The target is L-2,4-diaminobutyric acid acetyltransferase, a bacterial enzyme.

Target sequence: MLQDESSYEKTSFQFKRPTAEDGYAVNQLIEASPPLDPNSVYCNILQSSHFAETSVCAKTGENLSGFISGYLIPTRPDTLFIWQVAVAEPARGNGLAIRMLHELLDRPACKDVRFVETTITPSNTASKKLFQKLANNLKTKIEVSDAFTKEKHFNGLHDTEQLYRIGPII
Starting nanobody, numbered sequentially like the target: QVQLVESGGGLVQAGDSLRLSCAASGRSVRIVEMGWFRQAPGKERERVASIILASGSTDYADSVKGRFTISRDNAKRTLYLQMNTLKPEDTAVYYCAAESIRFEEYWGQGTQVTVSS

Backbone model:
Amino acid sequence: MLQDESSYEKTSFQFKRPTAEDGYAVNQLIEASPPLDPNSVYCNILQSSHFAETSVCAKTGENLSGFISGYLIPTRPDTLFIWQVAVAEPARGNGLAIRMLHELLDRPACKDVRFVETTITPSNTASKKLFQKLANNLKTKIEVSDAFTKEKHFNGLHDTEQLYRIGPII
Amino acid sequence: QVQLVESGGGLVQAGDSLRLSCAASGRSVRIVEMGWFRQAPGKERERVASIILASGSTDYADSVKGRFTISRDNAKRTLYLQMNTLKPEDTAVYYCAAESIRFEEYWGQGTQVTVSS
């Protein structure tokens, strides 16, 4: 049902498509964001350039306050995969992660997206809540299954990553 | 942003049927719910019917259940309201509305439906 949900003020962030010049700041944000797997600076540059159309940064002035990397799965282009979600400690508590996901879904590159997928380890309660909120806001369902298991894919060195599949969406 | 344009209103007799259409154009936001509202002179605007785009789930005001049907053609980006067994009490301006993932509301200009006795 239609209703007014936006009667409060929020911290002002500028949401932008990243560029290659953002890659180092992204690298530093991810290194400061355990338990995320850190990446090379080069990986974060590629996320910010080759995948820029399906990634988003949030800035407060000149400071990088948040970042999401994502891509359309090449063999399933109706599916946006969310790779990493990071919010700088000073920006937490402002709903920034959900706001960045909404920005991504409105991108021209995402106009034909019908599913959002990500993988989440069982202990990552924050990510579980985030993607449940996204499914609630999209008024759609969320399905959970095993994607990459500790033994089969990680040789015992990393917890199982569970697939979260949200959709369908229109 | 999204523009909504209603059509199909007019003057009809009690017992007649009428189909309203709402064409959506322009798009930079993801829409999650659409609906029809109506406002008679001197009354508050009221919800008539709504549809959740992802699931197709519908909801209706009690006063129109069994008589009105909401539907959507996603390919044409068009929302419909089929109004059967019209009554003088259904006389109102009918508005199409949409809600985005960001809780923004978009409204059409309205189309007049007048049902005479």

Every structure and every outcome described here is a computer prediction; none of it has been measured in an assay.

Start with S57K. The nanobody's S57, in CDR2, has no steady contact with the target. What happens when this small polar residue becomes a long, positively charged one?

Prediction: the variant ranks about level with the starting design, which remains the current lead. K57 finds no steady target contact either, although the nanobody's neighboring A54 now packs against the target's T140. A side chain that meets nothing before or after the mutation probably has little influence.

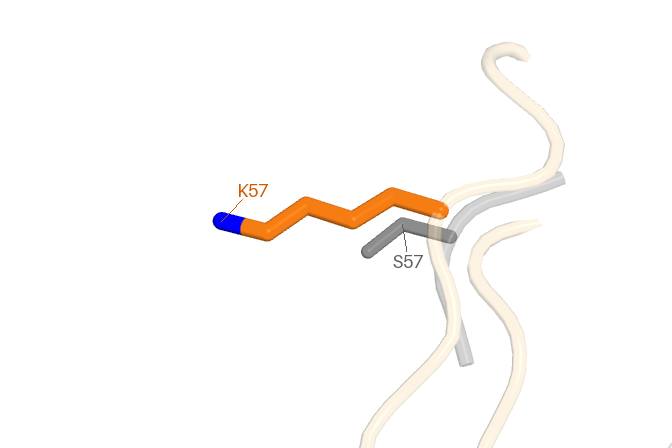
Close-up of S57K, with the old side chain gray and the new one orange; target residues would be blue, but none is close enough to be drawn. In every panel, a dashed line is a polar contact in that particular model; the discussion ignores those that don't recur across predictions.

Now take two mutations together, I52T/R102G. In CDR2, I52 packs on the target's K139. In CDR3, R102 packs on the target's H102 and E103 and forms salt bridges with E103 and D106. How much does the nanobody depend on that arginine?

Prediction: by the score there is almost nothing between this variant and the current lead, which stays in place. T52 still packs on K139, while G102 only grazes H102 and the salt bridges are gone. The nanobody's E33, F37 and E99 also lose packing at the target's M1 and L2. The contacts do not explain why so much can be lost at so little predicted cost, and the pairing hides what each mutation does.

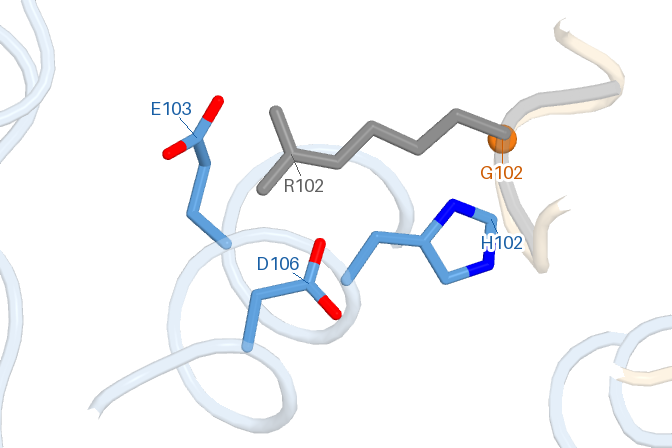
Close-up of R102G, with the target's H102, E103 and D106.

Consider E33 in CDR1. Its side chain hydrogen-bonds to the backbone of the target's M1, packs on M1 and forms a salt bridge with K139. Can a large aromatic residue do the job instead, as in E33W?

Prediction: the variant is far inferior by the score, and the current lead is kept. The model no longer places the nanobody on the target with confidence, so no new contacts can be read. The likely reason is charge: tryptophan cannot form a salt bridge with a lysine.

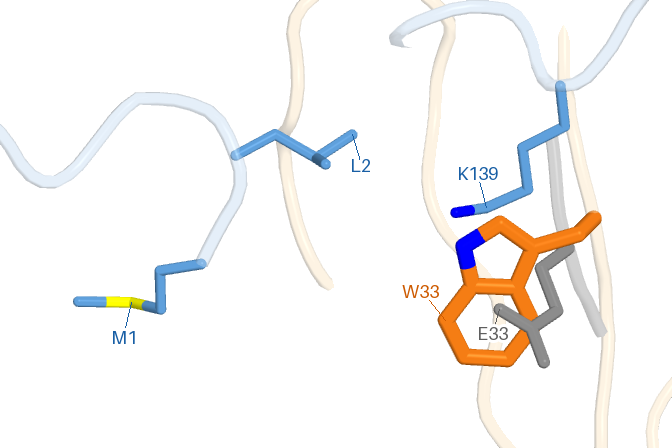
Close-up of E33W, with the target's M1, L2 and K139.

Perhaps size is the issue at this position. E33A removes the same hydrogen bond, packing and salt bridge, but leaves only a tiny side chain. Does that fare differently?

Prediction: it is predicted to bind far worse than the current lead, which does not change. Again the model gives no dependable placement. Alanine is small where tryptophan is large, yet both lack the negative charge, which makes the lost charge the simpler inference.

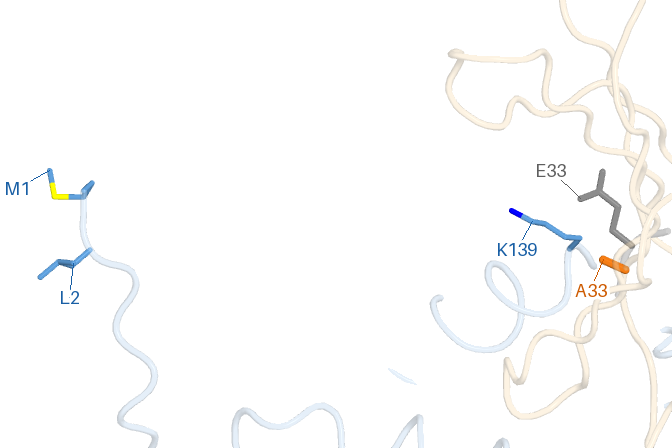
Close-up of E33A, with the target's M1, L2 and K139.

One more at the same place: E33F. Phenylalanine is aromatic but smaller than tryptophan, and it replaces the same glutamate contacts with M1 and K139. Where does it rank?

Prediction: much lower than the current lead, which carries on unchanged. The predicted complex is once more too uncertain to yield contacts. Like the other two replacements, phenylalanine offers K139 no opposite charge.

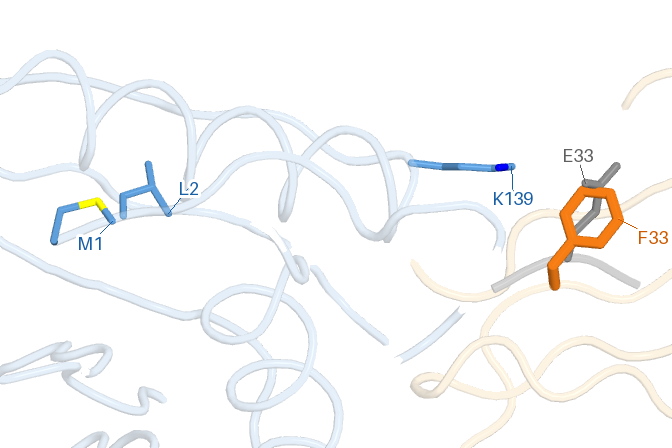
Close-up of E33F, with the target's M1, L2 and K139.

Move to a pair, R30G/I101T. In CDR1, R30 reaches with its side chain to the backbone of the target's L105, C110, V113 and I170, packs on I169, and uses its own backbone to hydrogen-bond to D106. In CDR3, I101 packs on the target's H102, N137 and L138. What follows when both side chains are cut back?

Prediction: predicted affinity decreases sharply, and the current lead stands. No trustworthy pose remains. Glycine has no side chain with which to replace the arginine's hydrogen bonds, a plausible cause, but I101T changed at the same time and the two effects cannot be separated.

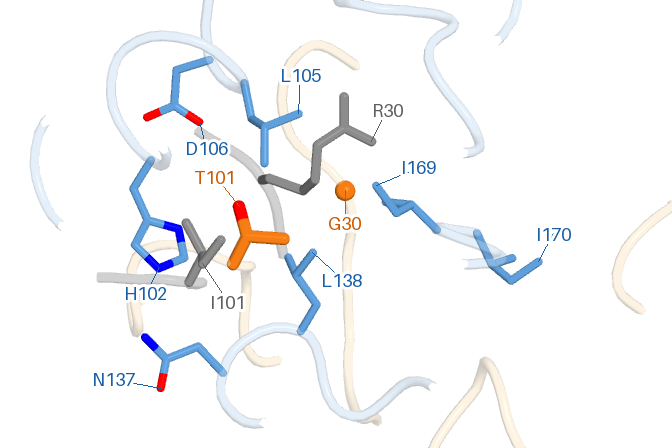
Close-up of R30G/I101T, with the target's H102, L105, D106, N137, L138, I169 and I170.

What about a residue at the margin? The nanobody's A98, in CDR3, only brushes the target's L2. A98I puts a bulkier hydrophobic side chain there. Does more grease help?

Prediction: the variant ranks lower than the current lead, so the lead is retained. I98 makes no steady contact at all. The nanobody's I101 gains a backbone hydrogen bond to H102 and packing on L105 and D106, but R30 loses its hydrogen bonds to L105, D106 and I170. The added bulk may shift the loops, trading away arginine contacts that matter more.

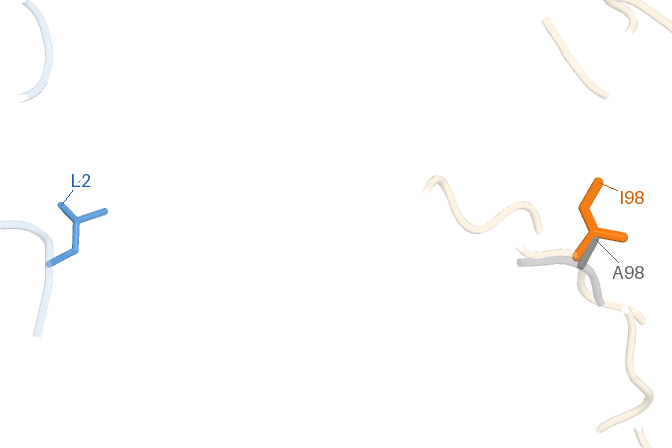
Close-up of A98I, with the target's L2.

Next, S28R/L53F. S28, in CDR1, slightly touches the target's D106, and L53, in CDR2, packs on I170. One mutation adds a positive charge, the other an aromatic ring. Do they improve on what is there?

Prediction: this variant is predicted to bind worse, and the current lead is unchanged. R28 finds no steady partner, and F53 merely skims I170. Elsewhere the changes match those seen with A98I: I101 gains contacts with H102, L105 and D106 while R30 gives up hydrogen bonds to L105, D106 and I170. That loss may account for the result, though which mutation causes it is unknown.

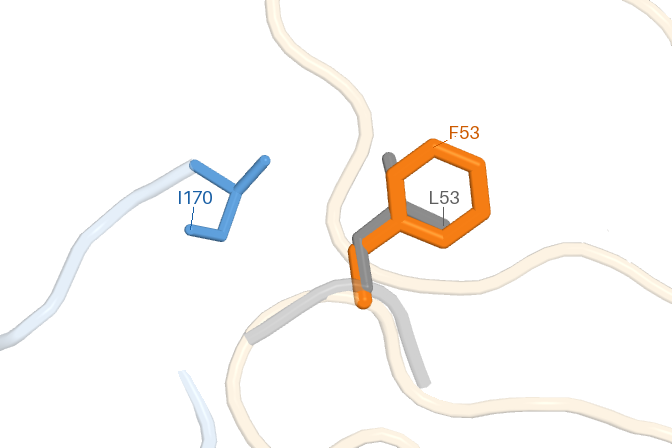
Close-up of L53F, with the target's I170.

Now R27Y/S28Y, two tyrosines side by side in CDR1. R27 has no steady contact with the target, and S28 has only its light touch on D106. What can a pair of aromatic residues do here?

Prediction: the variant is superior by the score and becomes the current lead. Y28 packs on the target's K111, while Y27 still touches nothing steadily. The nanobody's F37 and E99 lose their packing on L2. The contacts do not settle where the gain comes from, and the two mutations have not been tested apart.

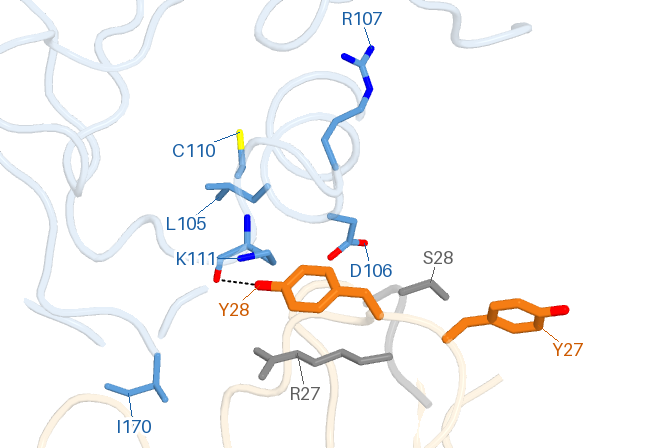
Close-up of R27Y/S28Y, with the target's L105, D106, R107, C110, K111 and I170.

Back to CDR2 with L53K/A54L. In the current lead, L53 packs on the target's I170, and A54 lightly touches L138, K139, T140, P168, I169 and I170. Will the site accept a charge at one position and more bulk at the next?

Prediction: predicted affinity falls steeply, leaving the current lead as it was. The model cannot settle the variant on the site. A charged lysine is a poor match for the hydrophobic I170, which may be part of the problem, but the bulkier L54 could be equally to blame.

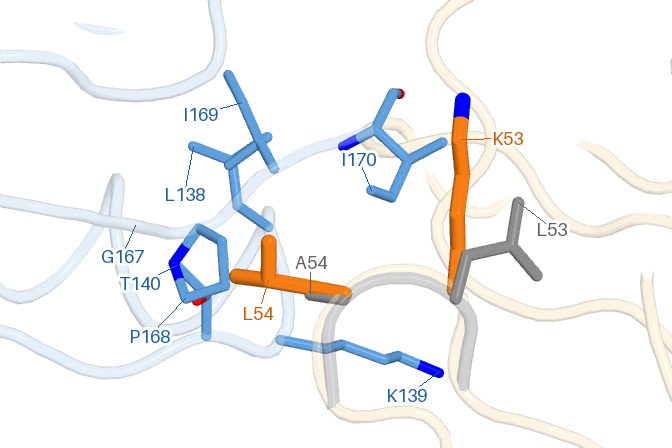
Close-up of L53K/A54L laid onto the earlier design's pose, with the target's L138, K139, T140, G167, P168, I169 and I170.

Return to CDR3 with I101S alone. I101 packs on the target's H102, N137 and L138. Should a hydrophobic residue with three neighbors give way to a small polar one?

Prediction: yes, the variant ranks higher and takes over as the current lead. S101 hydrogen-bonds to H102 and still packs on L138. The nanobody's R30 drops its contacts with I170 and packs on I169 instead. A small polar side chain seems to suit the mixed surroundings of H102 and L138, and since this mutation stands alone, the predicted gain belongs to it.

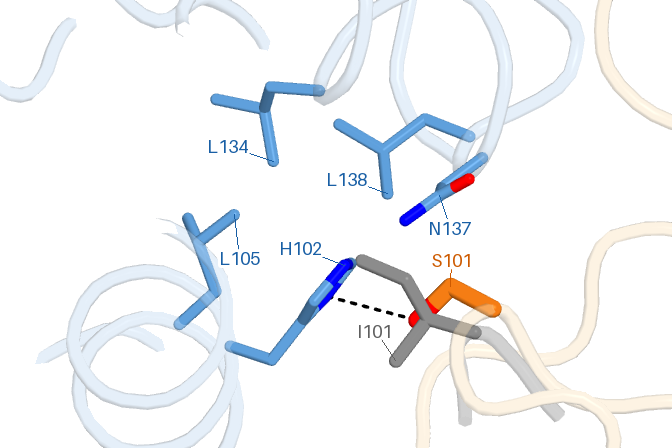
Close-up of I101S, with the target's H102, L105, L134, N137 and L138.

Suppose both arginines become tyrosine: R30Y/R102Y. In the current lead, R30's side chain hydrogen-bonds to the backbone of L105, C110 and V113 and packs on I169. R102 hydrogen-bonds to the backbone of H102, packs on H102 and E103, and forms salt bridges with E103 and D106. Can aromatic rings stand in?

Prediction: the variant is far worse by the score, and the current lead holds its place. No confident complex emerges. Tyrosine carries no positive charge to offer the acidic E103 and D106, which may contribute, but the share owed to each position remains open.

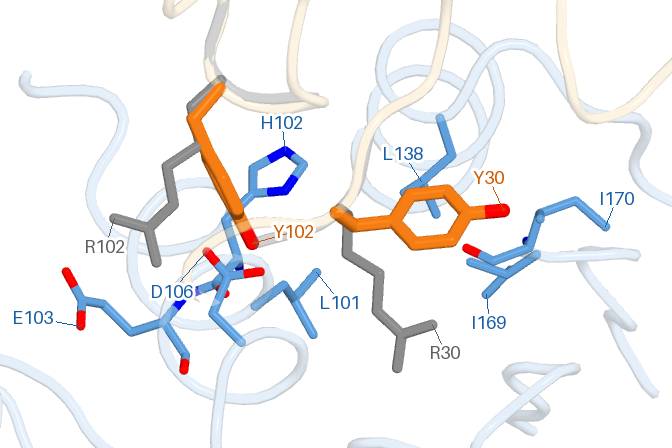
Close-up of R30Y/R102Y laid onto the earlier design's pose, with the target's L101, H102, E103, D106, L138, I169 and I170.

Look again at position 28. In the current lead, Y28 packs on the target's D106, P108 and K111. What does Y28G do, stripping away the whole side chain?

Prediction: it is predicted to bind better, and it becomes the current lead. G28 only just meets D106. The contacts do not explain the gain, since packing disappears and nothing visible replaces it. At least it suggests that the tyrosine's contacts here are not needed.

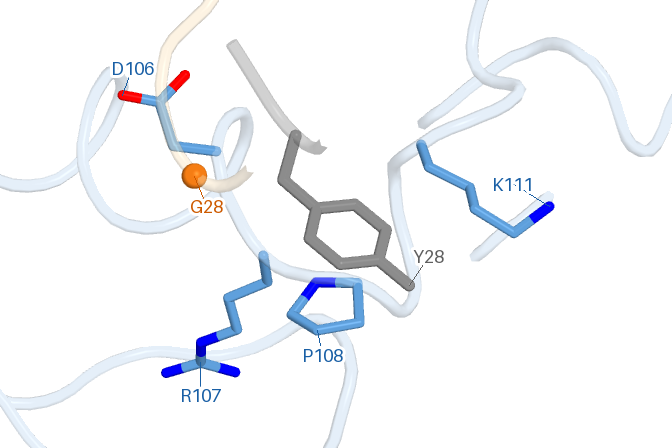
Close-up of Y28G, with the target's D106, R107, P108 and K111.

The nanobody's E99, in CDR3, forms a salt bridge with the target's K139. E99M swaps the charge for a flexible hydrophobic side chain. Is packing a fair exchange?

Prediction: the variant is inferior by the score, and the current lead remains. M99 packs on L2, and the nanobody's I52 now packs on K139. Neither restores the lost charge pairing, the likeliest reason for the drop.

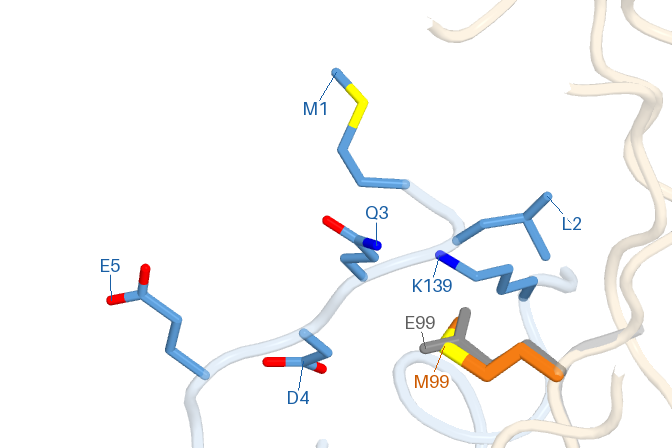
Close-up of E99M, with the target's M1, L2, Q3, D4, E5 and K139.

S101 hydrogen-bonds to the target's H102 and packs on L138. S101Q keeps the polarity and adds length. Does a longer reach pay?

Prediction: predicted affinity decreases greatly, so the current lead is kept. Yet Q101 makes more contacts: hydrogen bonds to H102, including its backbone, and to D106, plus packing on H102 and L138. The contacts do not explain the fall; the extra size may carry a cost they do not show.

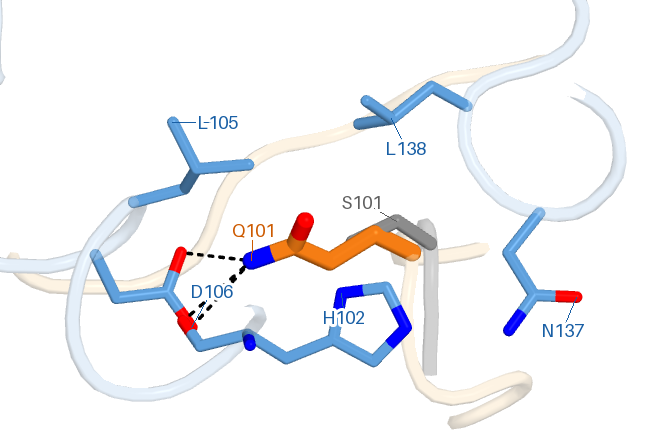
Close-up of S101Q, with the target's H102, L105, D106, N137 and L138.

Try R30Y/S50R. R30's side chain hydrogen-bonds to the backbone of the target's L105 and C110 and packs on I169, while its own backbone hydrogen-bonds to D106. S50, in CDR2, has no steady contact. What if the arginine goes from one position and another appears nearby in sequence?

Prediction: the variant ranks far below the current lead, which is not replaced. The modelled placement is unreliable. Tyrosine is shorter than arginine and may not make the same hydrogen bonds, but S50R could also do harm.

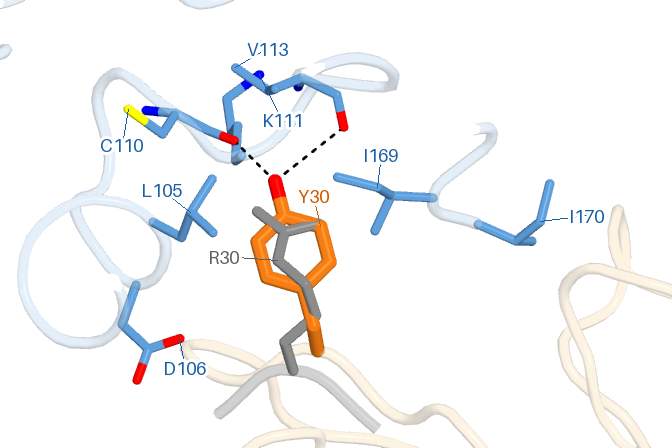
Close-up of R30Y, with the target's L105, D106, C110, K111, V113, I169 and I170.

What of E33S? In the current lead, E33 forms a salt bridge with the target's K139. Serine is polar but small and uncharged. Is polarity enough?

Prediction: the variant is predicted to bind worse, and the current lead stays. This time the pose survives, but S33 scarcely reaches K139. The missing negative charge again offers a consistent explanation.

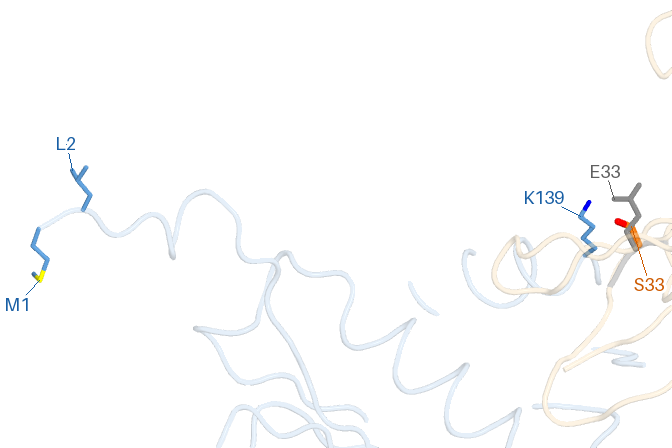
Close-up of E33S, with the target's M1, L2 and K139.

The overall best is therefore the variant carrying R27Y, S28G and I101S relative to the start, and it ranks far higher than the starting design.

Best design: QVQLVESGGGLVQAGDSLRLSCAASGYGVRIVEMGWFRQAPGKERERVASIILASGSTDYADSVKGRFTISRDNAKRTLYLQMNTLKPEDTAVYYCAAESSRFEEYWGQGTQVTVSS

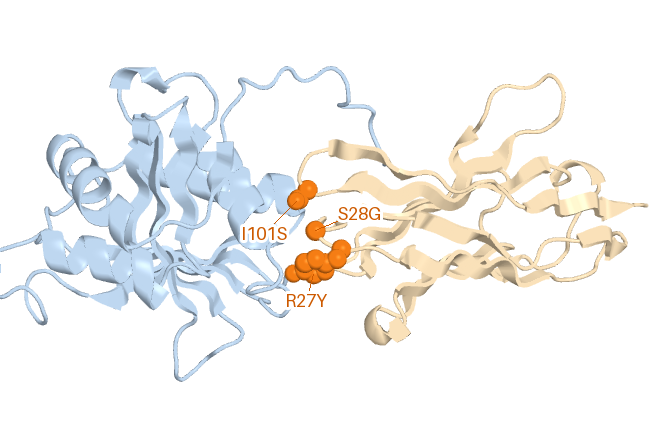
The whole complex, with the target pale blue, the nanobody pale orange and the side chains that differ from the start shown as orange spheres.

So what does this target want from a binder? The predictions favor negative charge facing the target's K139. Glutamate at position 33 is the clearest case, since tryptophan, alanine, phenylalanine and serine all rank lower there; glutamate at 99 also outranks methionine. They favor a small polar residue at 101, where serine beats both isoleucine and the longer glutamine. Position 30 probably wants its arginine, which reaches the backbone around L105 and C110, but every replacement there came with a second mutation.

Other positions call for more caution. R102 pairs with E103 and D106, yet losing it alongside I52T costs little by prediction. A hydrophobic residue at 53 suits I170, though its replacements were also tested only in pairs. Glycine is preferred to tyrosine at 28, and the value of Y27 alone is unknown. What to avoid is uncharged residues at 33 and 99, extra bulk at 98, and the assumption that more contacts must mean a better predicted binder.